# Side-chain mutations in a minibinder against archease

Archease presents a mixed chemical problem: its exposed backbone needs hydrogen-bond partners, while its methionines, leucines and aromatic rings lie among charged side chains. A binder must cover the oily groups without stranding the polar ones away from water. All structures and binding outcomes here were computed, and none was measured in an assay.

Target sequence: MKRKKEKVFYFQPSFLLFPYIMRIGFVKNLITIKNCNMLKLGGLNMMKFEAFEHGADIGIRGYGKTLSEAFSNILKALVTLLVEKIDWKEINLREKHSIKVEAEFLDELLVIFINKVLSLFYLEKVLFFEFKGEIEEKNGKYILKGELLGENYSHEKFGYGVEVKGATFTMAEVKKEKDLWVAQCVVDV

Starting binder: EKIRYTLDIRPTPYRGLDQDKGKFVPRYRIFLDLSSEEEPEPETHLFSAPEEDVEKVVEEILKAVQ

Co-folded model of the target and the binder:
């Protein structure tokens, strides 16, 4: 009859407590995906970025196998807020802009990075979708250096999203979880 | 080489943007970890779905690995 109620609490709200499921098996028909940066599995796209609700503001998050990849993918989350629509297959990455930023901590580096990208978008009217470069720790600081890749803004192609006033330190975090880097913060809208 | 998978399904503590619906909805995260004897450190693949789609997404993942 008695179970240890404190450790085996089952919450069965309609969707908050899908039972924790762990399954183990052997792959028979899946091609090795060790070097794939984008994986389509059974018609499904792996999550590389997302936006999430945070009060009246919006959080953005990027994922990557490397720190630079996570910083690149959070830009995609940012663009989904800046514009009304994106056809990812129709993006033309012809615009390039060198970028170098530094900070003592990775969450600071991220906030500075996003705010620089926002500044360039509003000044130059270029939507940046990707970052290619390196993030290195040197002399007690992190240095991000490389190129932003993007496309000139066109209202006909992208429409209007919401105004993003800036990245903030709210929930700002850069960490490695398992083998996956996660970069996130809340942006002020 | 034999590749082992682990499938870990959890609700998220936040509402995530559903780009098709244009609004924030409750979502689940689905972790697929792949490993082998030669590379025992898992390779993690992350998927997300609203509650009504979780079973379909899990079914598609299992079809792909089994």

The 66-residue starting binder had three strands and a helix. Its first strand paired with the target backbone at several points, including Ala51 and Glu53, its third strand paired with target Met47, and its helix lay against target Leu41 and Leu44. Each round mutated the running best, initially this design.

## Round 1: Phe24Tyr, Phe31Leu, Leu46Trp

With Phe24Tyr, Phe31Leu and Leu46Trp, predicted affinity fell. In the second strand, Phe24 had rested against target Phe52, Glu53 and Ile58, while Phe31 had grazed Lys178. Third-strand Leu46 had met target Met47, Tyr63 and Leu180. The variant could not be placed reliably. Tryptophan may have been too bulky, but its effect was not isolated.

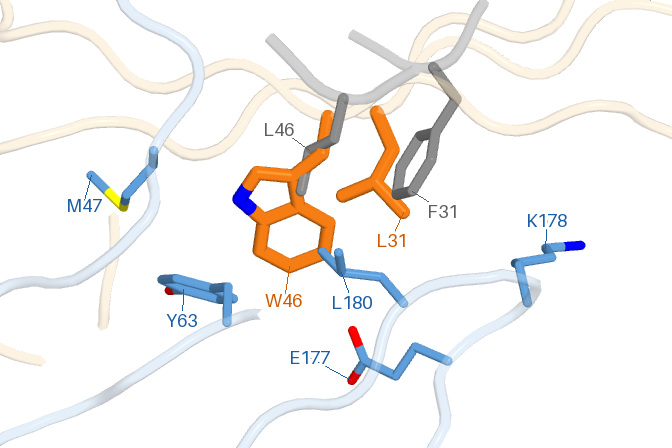
Leu46Trp and Phe31Leu appear near target Met47, Tyr63, Lys178 and Leu180, with old side chains gray, new ones orange and target residues blue. Throughout, dashed lines are the polar contacts of just the one model drawn; some don't hold up in repeat predictions, and the text doesn't count them.

## Round 2: Ile3Val

Ile3Val scored about level with the starting design, which was retained. First-strand Ile3 had touched target Val27 and hydrogen-bonded to its backbone. Valine, one carbon shorter, only brushed target Leu30 and Ile33, and binder Val65 lost its backbone bond to target Lys28. These contacts apparently contributed little.

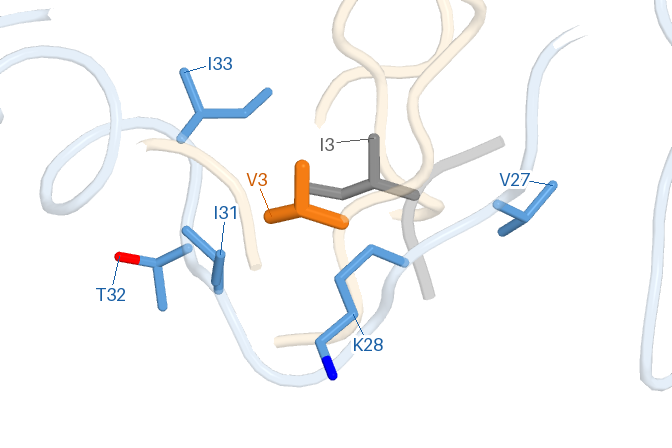
Ile3Val is shown with target Val27, Lys28 and Ile33.

## Round 3: Ile61Arg

Ile61Arg weakened the modelled interaction. This helix isoleucine had leaned on target Leu41, and no dependable binding mode emerged with arginine. A charged group probably suited that hydrophobic contact poorly.

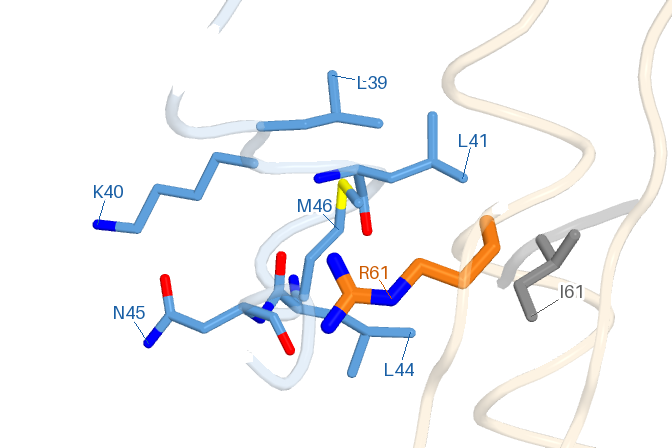
Ile61Arg is overlaid on the earlier pose beside target Leu41, Leu44 and Met46.

## Round 4: Leu7Phe, Glu39Met, Leu46Val

Predicted affinity rose sharply with Leu7Phe, Glu39Met and Leu46Val, and this became the running best. First-strand Leu7 had bonded to the backbone of target Arg23, and loop residue Glu39 had formed a salt bridge with target Lys34. Neither replacement held a lasting contact. Val46 kept the backbone bond to target Met47 and packing against Met47 and Tyr63.

The binder shifted, its Gln19 gaining hydrogen bonds to the backbone of target Thr80 and Val83 while its Lys2 and Ile3 lost contacts. Valine's preference for strands may have helped, though no single mutation can take the credit.

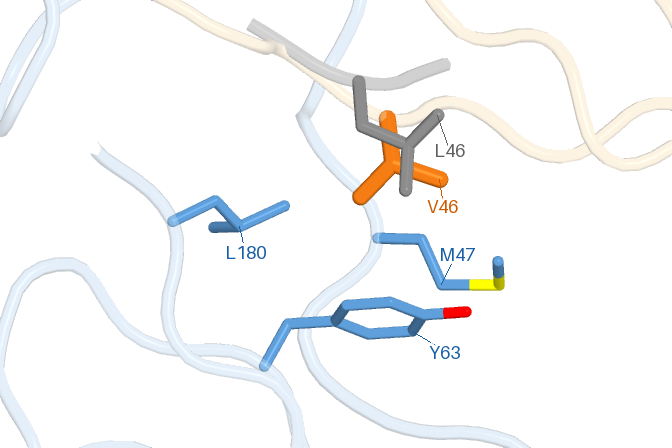
Leu46Val is shown with target Met47, Tyr63 and Leu180.

## Round 5: Pro11Phe, Ser48Tyr, Glu55Ile

Pro11Phe, Ser48Tyr and Glu55Ile together scored far below the running best. First-strand Pro11 had skimmed target Ser14, third-strand Ser48 had sat against target Met47, and helix residue Glu55 had lacked a steady partner. Tyrosine might have crowded Met47, but the complex was too uncertain to tell.

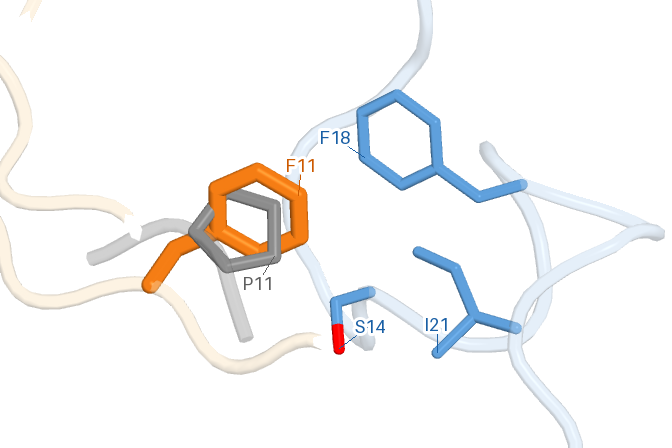
Pro11Phe is overlaid on the earlier pose near target Ser14, Phe18 and Ile21.

## Round 6: Asp33Ser

Asp33Ser made the modelled interaction much weaker, leaving no reliable pose. The second-strand aspartate had lain against target Lys178, its salt-bridge partner in the starting design. Short, neutral serine presumably gave up a useful attraction to that lysine.

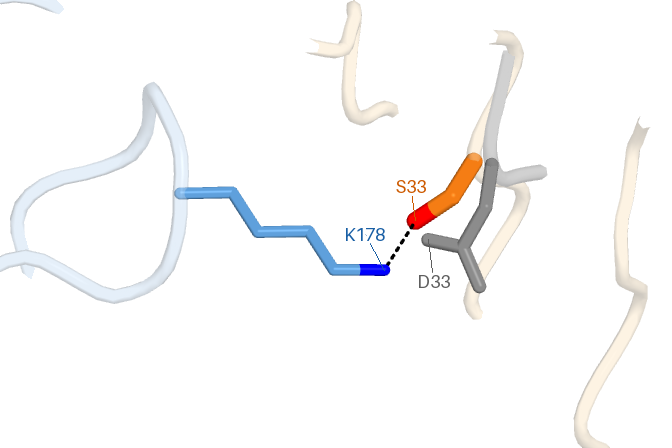
Asp33Ser is shown beside target Lys178.

## Round 7: Glu1Met, Phe24Val, Glu55Pro

The variant carrying Glu1Met, Phe24Val and Glu55Pro was expected to be a far weaker binder. Of the original residues, only Phe24 had steadily engaged the target, at Phe52, Glu53 and Ile58. No convincing complex emerged, perhaps because valine covered less surface or because proline disrupted the helix.

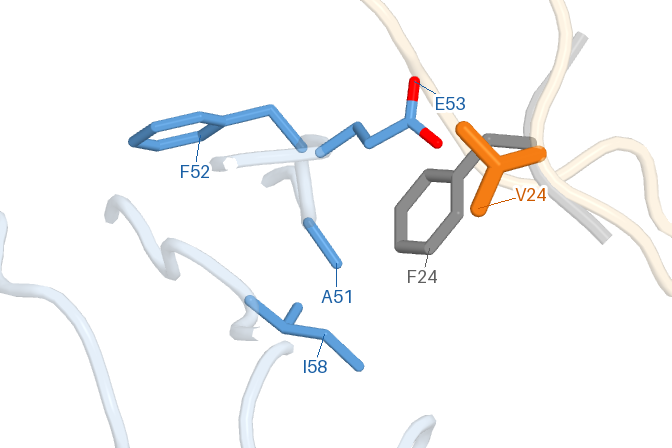
Phe24Val is overlaid on the earlier pose with target Phe52, Glu53 and Ile58.

## Round 8: His45Trp

His45Trp strengthened the modelled interaction and was carried forward. The third-strand histidine had touched target Cys36 and Met46, whereas tryptophan spread across Leu39, Lys40, Leu41 and Met46. Its larger ring probably buried more of this largely hydrophobic loop. As the pose shifted, binder Asp33 regained its salt bridge with target Lys178, although backbone bonds to target Ala51 and Glu53 were lost.

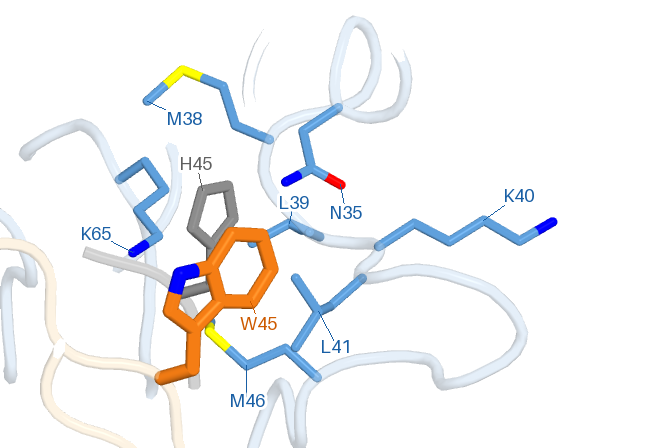
His45Trp is shown among target Leu39, Lys40, Leu41 and Met46.

## Round 9: Glu1Tyr, Ile3Leu, Glu55His

Predicted affinity fell steeply with Glu1Tyr, Ile3Leu and Glu55His. Binder Glu1 and Ile3 had only grazed the target between Gly25 and Asn29, and Glu55 had held no lasting contact. The variant's placement was uncertain, and the earlier contacts do not explain the loss.

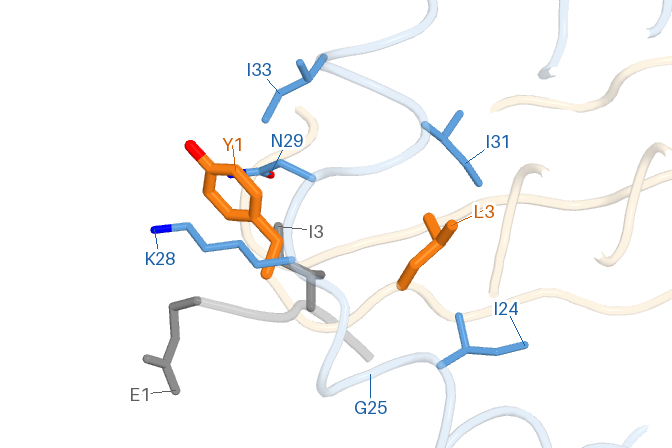
Ile3Leu and Glu1Tyr are overlaid on the earlier pose near target Gly25, Lys28 and Asn29.

## Round 10: Glu1Met, Val46Thr, Val65Leu

Glu1Met, Val46Thr and Val65Leu gave a much weaker modelled interaction, with no settled pose. Binder Glu1 and Val65 had made little or no contact, but Val46 had nestled against target Met46, Met47 and Tyr63. Threonine has valine's shape with a hydroxyl replacing a methyl, so polarity in this oily patch is a plausible, though unisolated, cause.

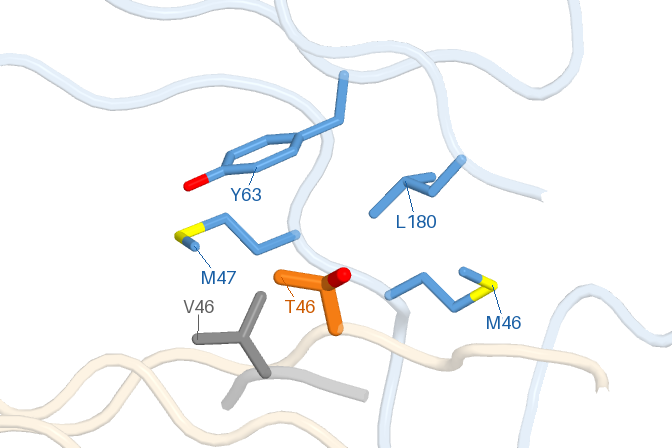
Val46Thr is shown with target Met46, Met47, Tyr63 and Leu180.

## Round 11: Lys2Tyr, Ile9Asn, Phe24Ser

The combination of Lys2Tyr, Ile9Asn and Phe24Ser scored far below the running best. Near the binder's N-terminus, Lys2 had touched target Phe26 and Val27, while first-strand Ile9 had lacked a regular partner. Phe24 had covered target Ala51, Phe52 and Glu53. Losing its ring may explain why no trustworthy complex formed, but the other mutations could have contributed.

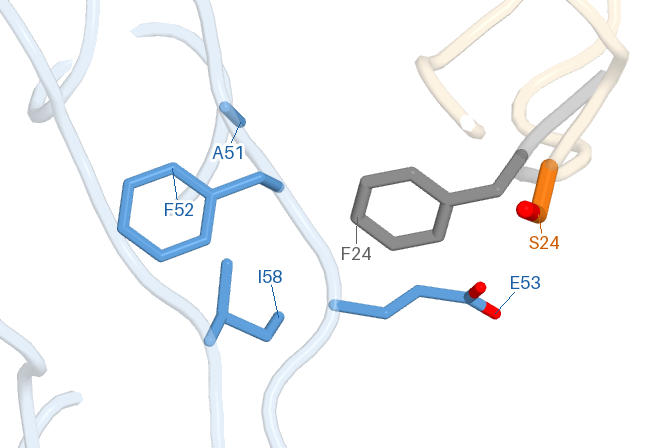
Phe24Ser is overlaid on the earlier pose with target Ala51, Phe52 and Glu53.

## Round 12: Thr12Gln

Thr12Gln left predicted affinity essentially unchanged and was not kept. Neither polar side chain engaged the target consistently from this first-strand position.

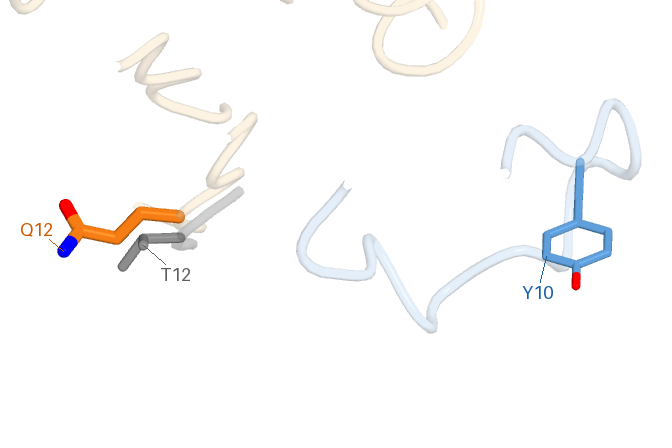
Thr12Gln is shown with target Tyr10.

## Round 13: Phe24Asp

Phe24Asp alone was expected to make a far weaker binder. It removed the ring covering target Ala51, Phe52 and Glu53, and no credible pose remained. Aspartate may also have repelled Glu53, but lost hydrophobic packing would fit the valine and serine variants too. The tyrosine variant kept a ring yet also scored lower, possibly through its hydroxyl or its accompanying mutations.

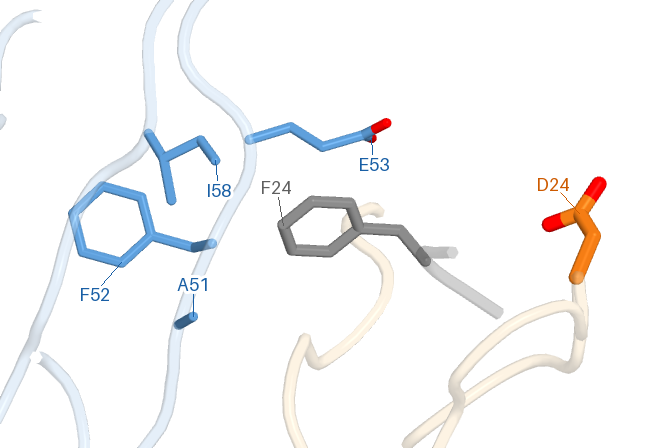
Phe24Asp is overlaid on the earlier pose beside target Ala51, Phe52, Glu53 and Ile58.

## Round 14: Lys2Glu, Val46Leu, Val54Ala

With Lys2Glu, Val46Leu and Val54Ala, the modelled interaction got weaker. Glu2 lost lysine's contacts with target Phe26 and Val27. Leu46 preserved the backbone bond to target Met47 and packing against Met47 and Tyr63, but no longer met Met46. Helix position 54 had no steady contact either way. Binder Pro42 also lost a backbone bond to target Asp179, and binder Arg10 approached the like-charged target Lys178. The result fits a preference for valine at position 46 without proving it.

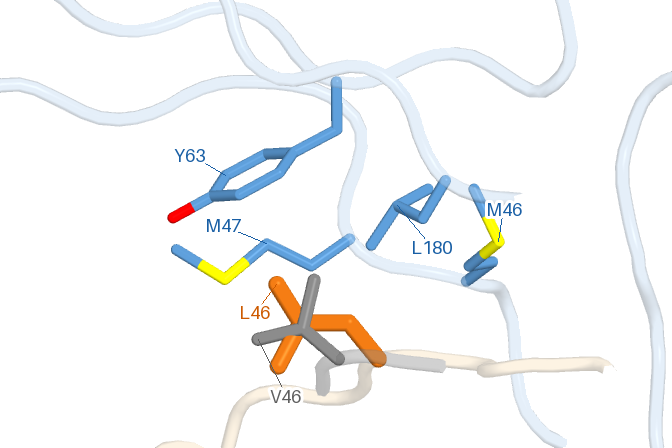
Val46Leu is shown with target Met46, Met47 and Tyr63.

## Round 15: Glu1Phe, Arg4Glu, Pro11Arg

Glu1Phe, Arg4Glu and Pro11Arg scored above the running best and were carried forward. Binder positions 1 and 4 had only brushed the target. In a shifted pose, Phe1 met target Phe11 and Glu4 lay against target Lys4, while Arg11 found no steady partner. Binder Tyr14 gained packing against target Glu50 and Phe52, and Arg15 recovered its backbone bond to target Glu53. Aromatic contact, complementary charge and repositioning could each have helped.

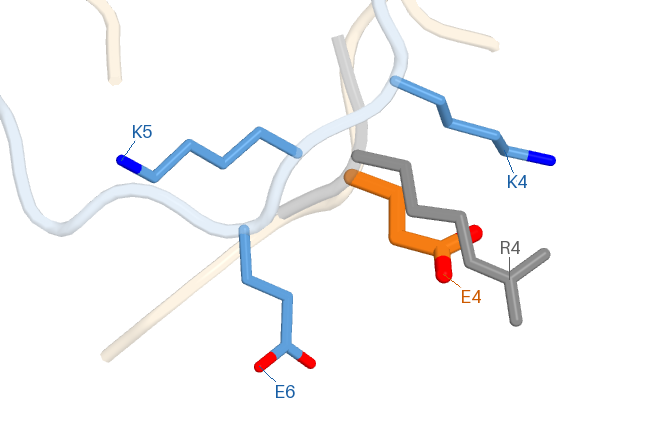
Arg4Glu appears near target Lys4, Lys5 and Glu6, with the old binder laid onto the new pose.

## Round 16: Glu4Gln, Phe7Glu, Val46Lys

After Glu4Gln, Phe7Glu and Val46Lys, predicted affinity fell sharply. Binder Glu4 had touched target Lys4, Phe7 had lacked a stable contact, and Val46 had fitted against target Met47, Tyr63 and Leu180. Burying lysine there would probably be costly, although three mutations and an unresolved pose leave the cause open.

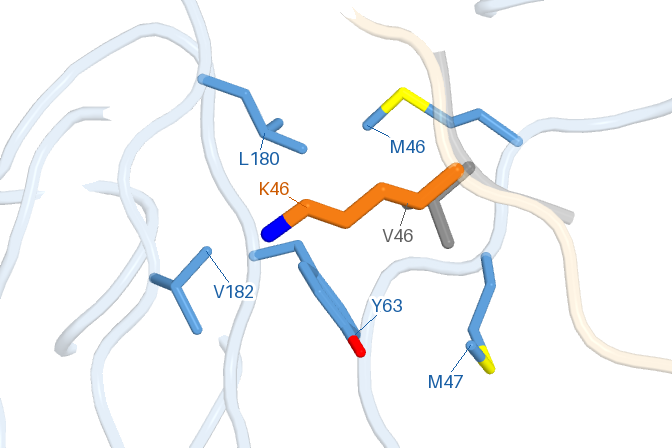
Val46Lys is overlaid on the earlier pose among target Met47, Tyr63 and Leu180.

## Round 17: Arg29Asn, Glu41Arg, Glu43Gln

Arg29Asn, Glu41Arg and Glu43Gln greatly weakened the modelled interaction. Second-strand Arg29 had formed a salt bridge with target Glu50, and loop residue Glu41 another with target Lys176. Arg29 and third-strand Glu43 had also sat near like charges, target Arg61 and Asp179 respectively. The new pose was unreliable, but losing the bridges plausibly outweighed any relief from repulsion.

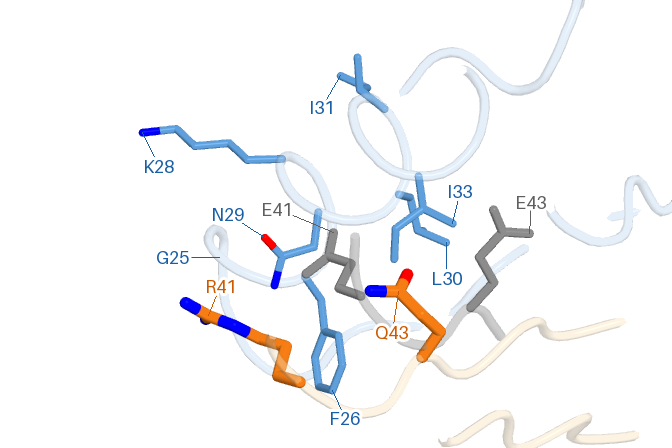
Glu43Gln and Glu41Arg are shown with target Phe26, Lys28, Asn29 and Leu30.

## Round 18: Tyr14Trp

Tyr14Trp scored far below the running best. The first-strand tyrosine had rested against target Glu50 and Phe52, and tryptophan yielded no well-defined complex. The broader ring may not have fitted between them.

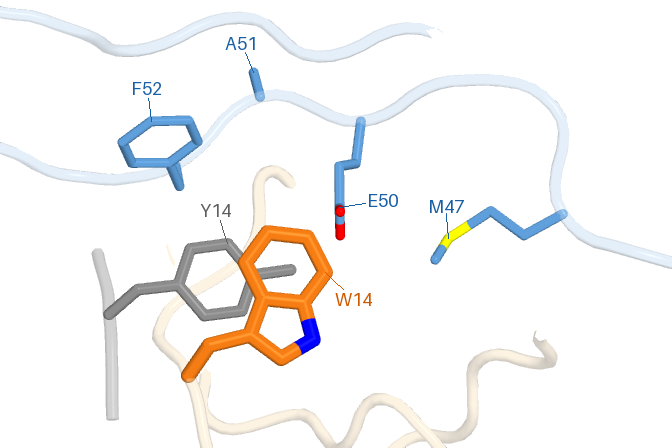
Tyr14Trp is shown with target Met47, Glu50, Ala51 and Phe52.

## The resulting design and what archease wants

The best design overall came from round 15 and was expected to be a far stronger binder than the start. It carried Glu1Phe, Arg4Glu, Leu7Phe, Pro11Arg, Glu39Met, His45Trp and Leu46Val.

Final binder: FKIEYTFDIRRTPYRGLDQDKGKFVPRYRIFLDLSSEEMPEPETWVFSAPEEDVEKVVEEILKAVQ

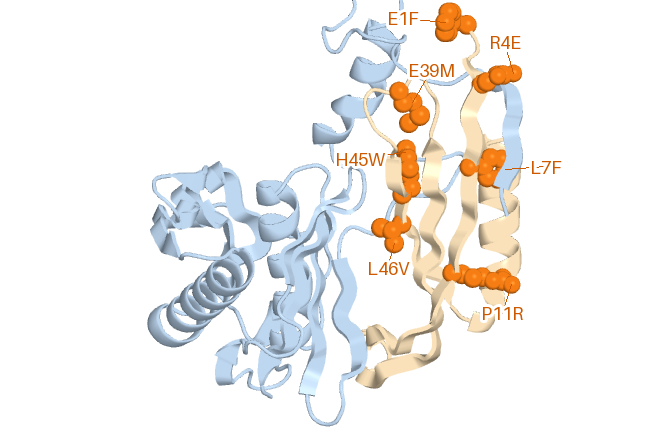
The final complex shows the target in pale blue and the binder in pale orange, with side chains that differ from the start as orange spheres.

The predictions favor a hydrophobic third strand paired with target Met47, with compact valine at binder position 46 and tryptophan at 45 covering the neighboring target loop. Binder Phe47 and Ile61 extend that surface over target Leu41 and Leu44. Around target Phe52, they favor binder Phe24 and Tyr14, alongside backbone bonds from Arg15 and Leu17.

At the polar margins, the favored design places its Asp33 by target Lys178, Glu41 by Lys176 and Arg29 by Glu50, with its Gln19 bonding to target backbone. Of these, only Asp33 was tested alone. The predictions argue against small or charged residues at binder position 24, arginine at 61, tryptophan at 14 and removing the acid at 33. Less directly, since those mutations came in groups, they also disfavor polar or bulky side chains at 46.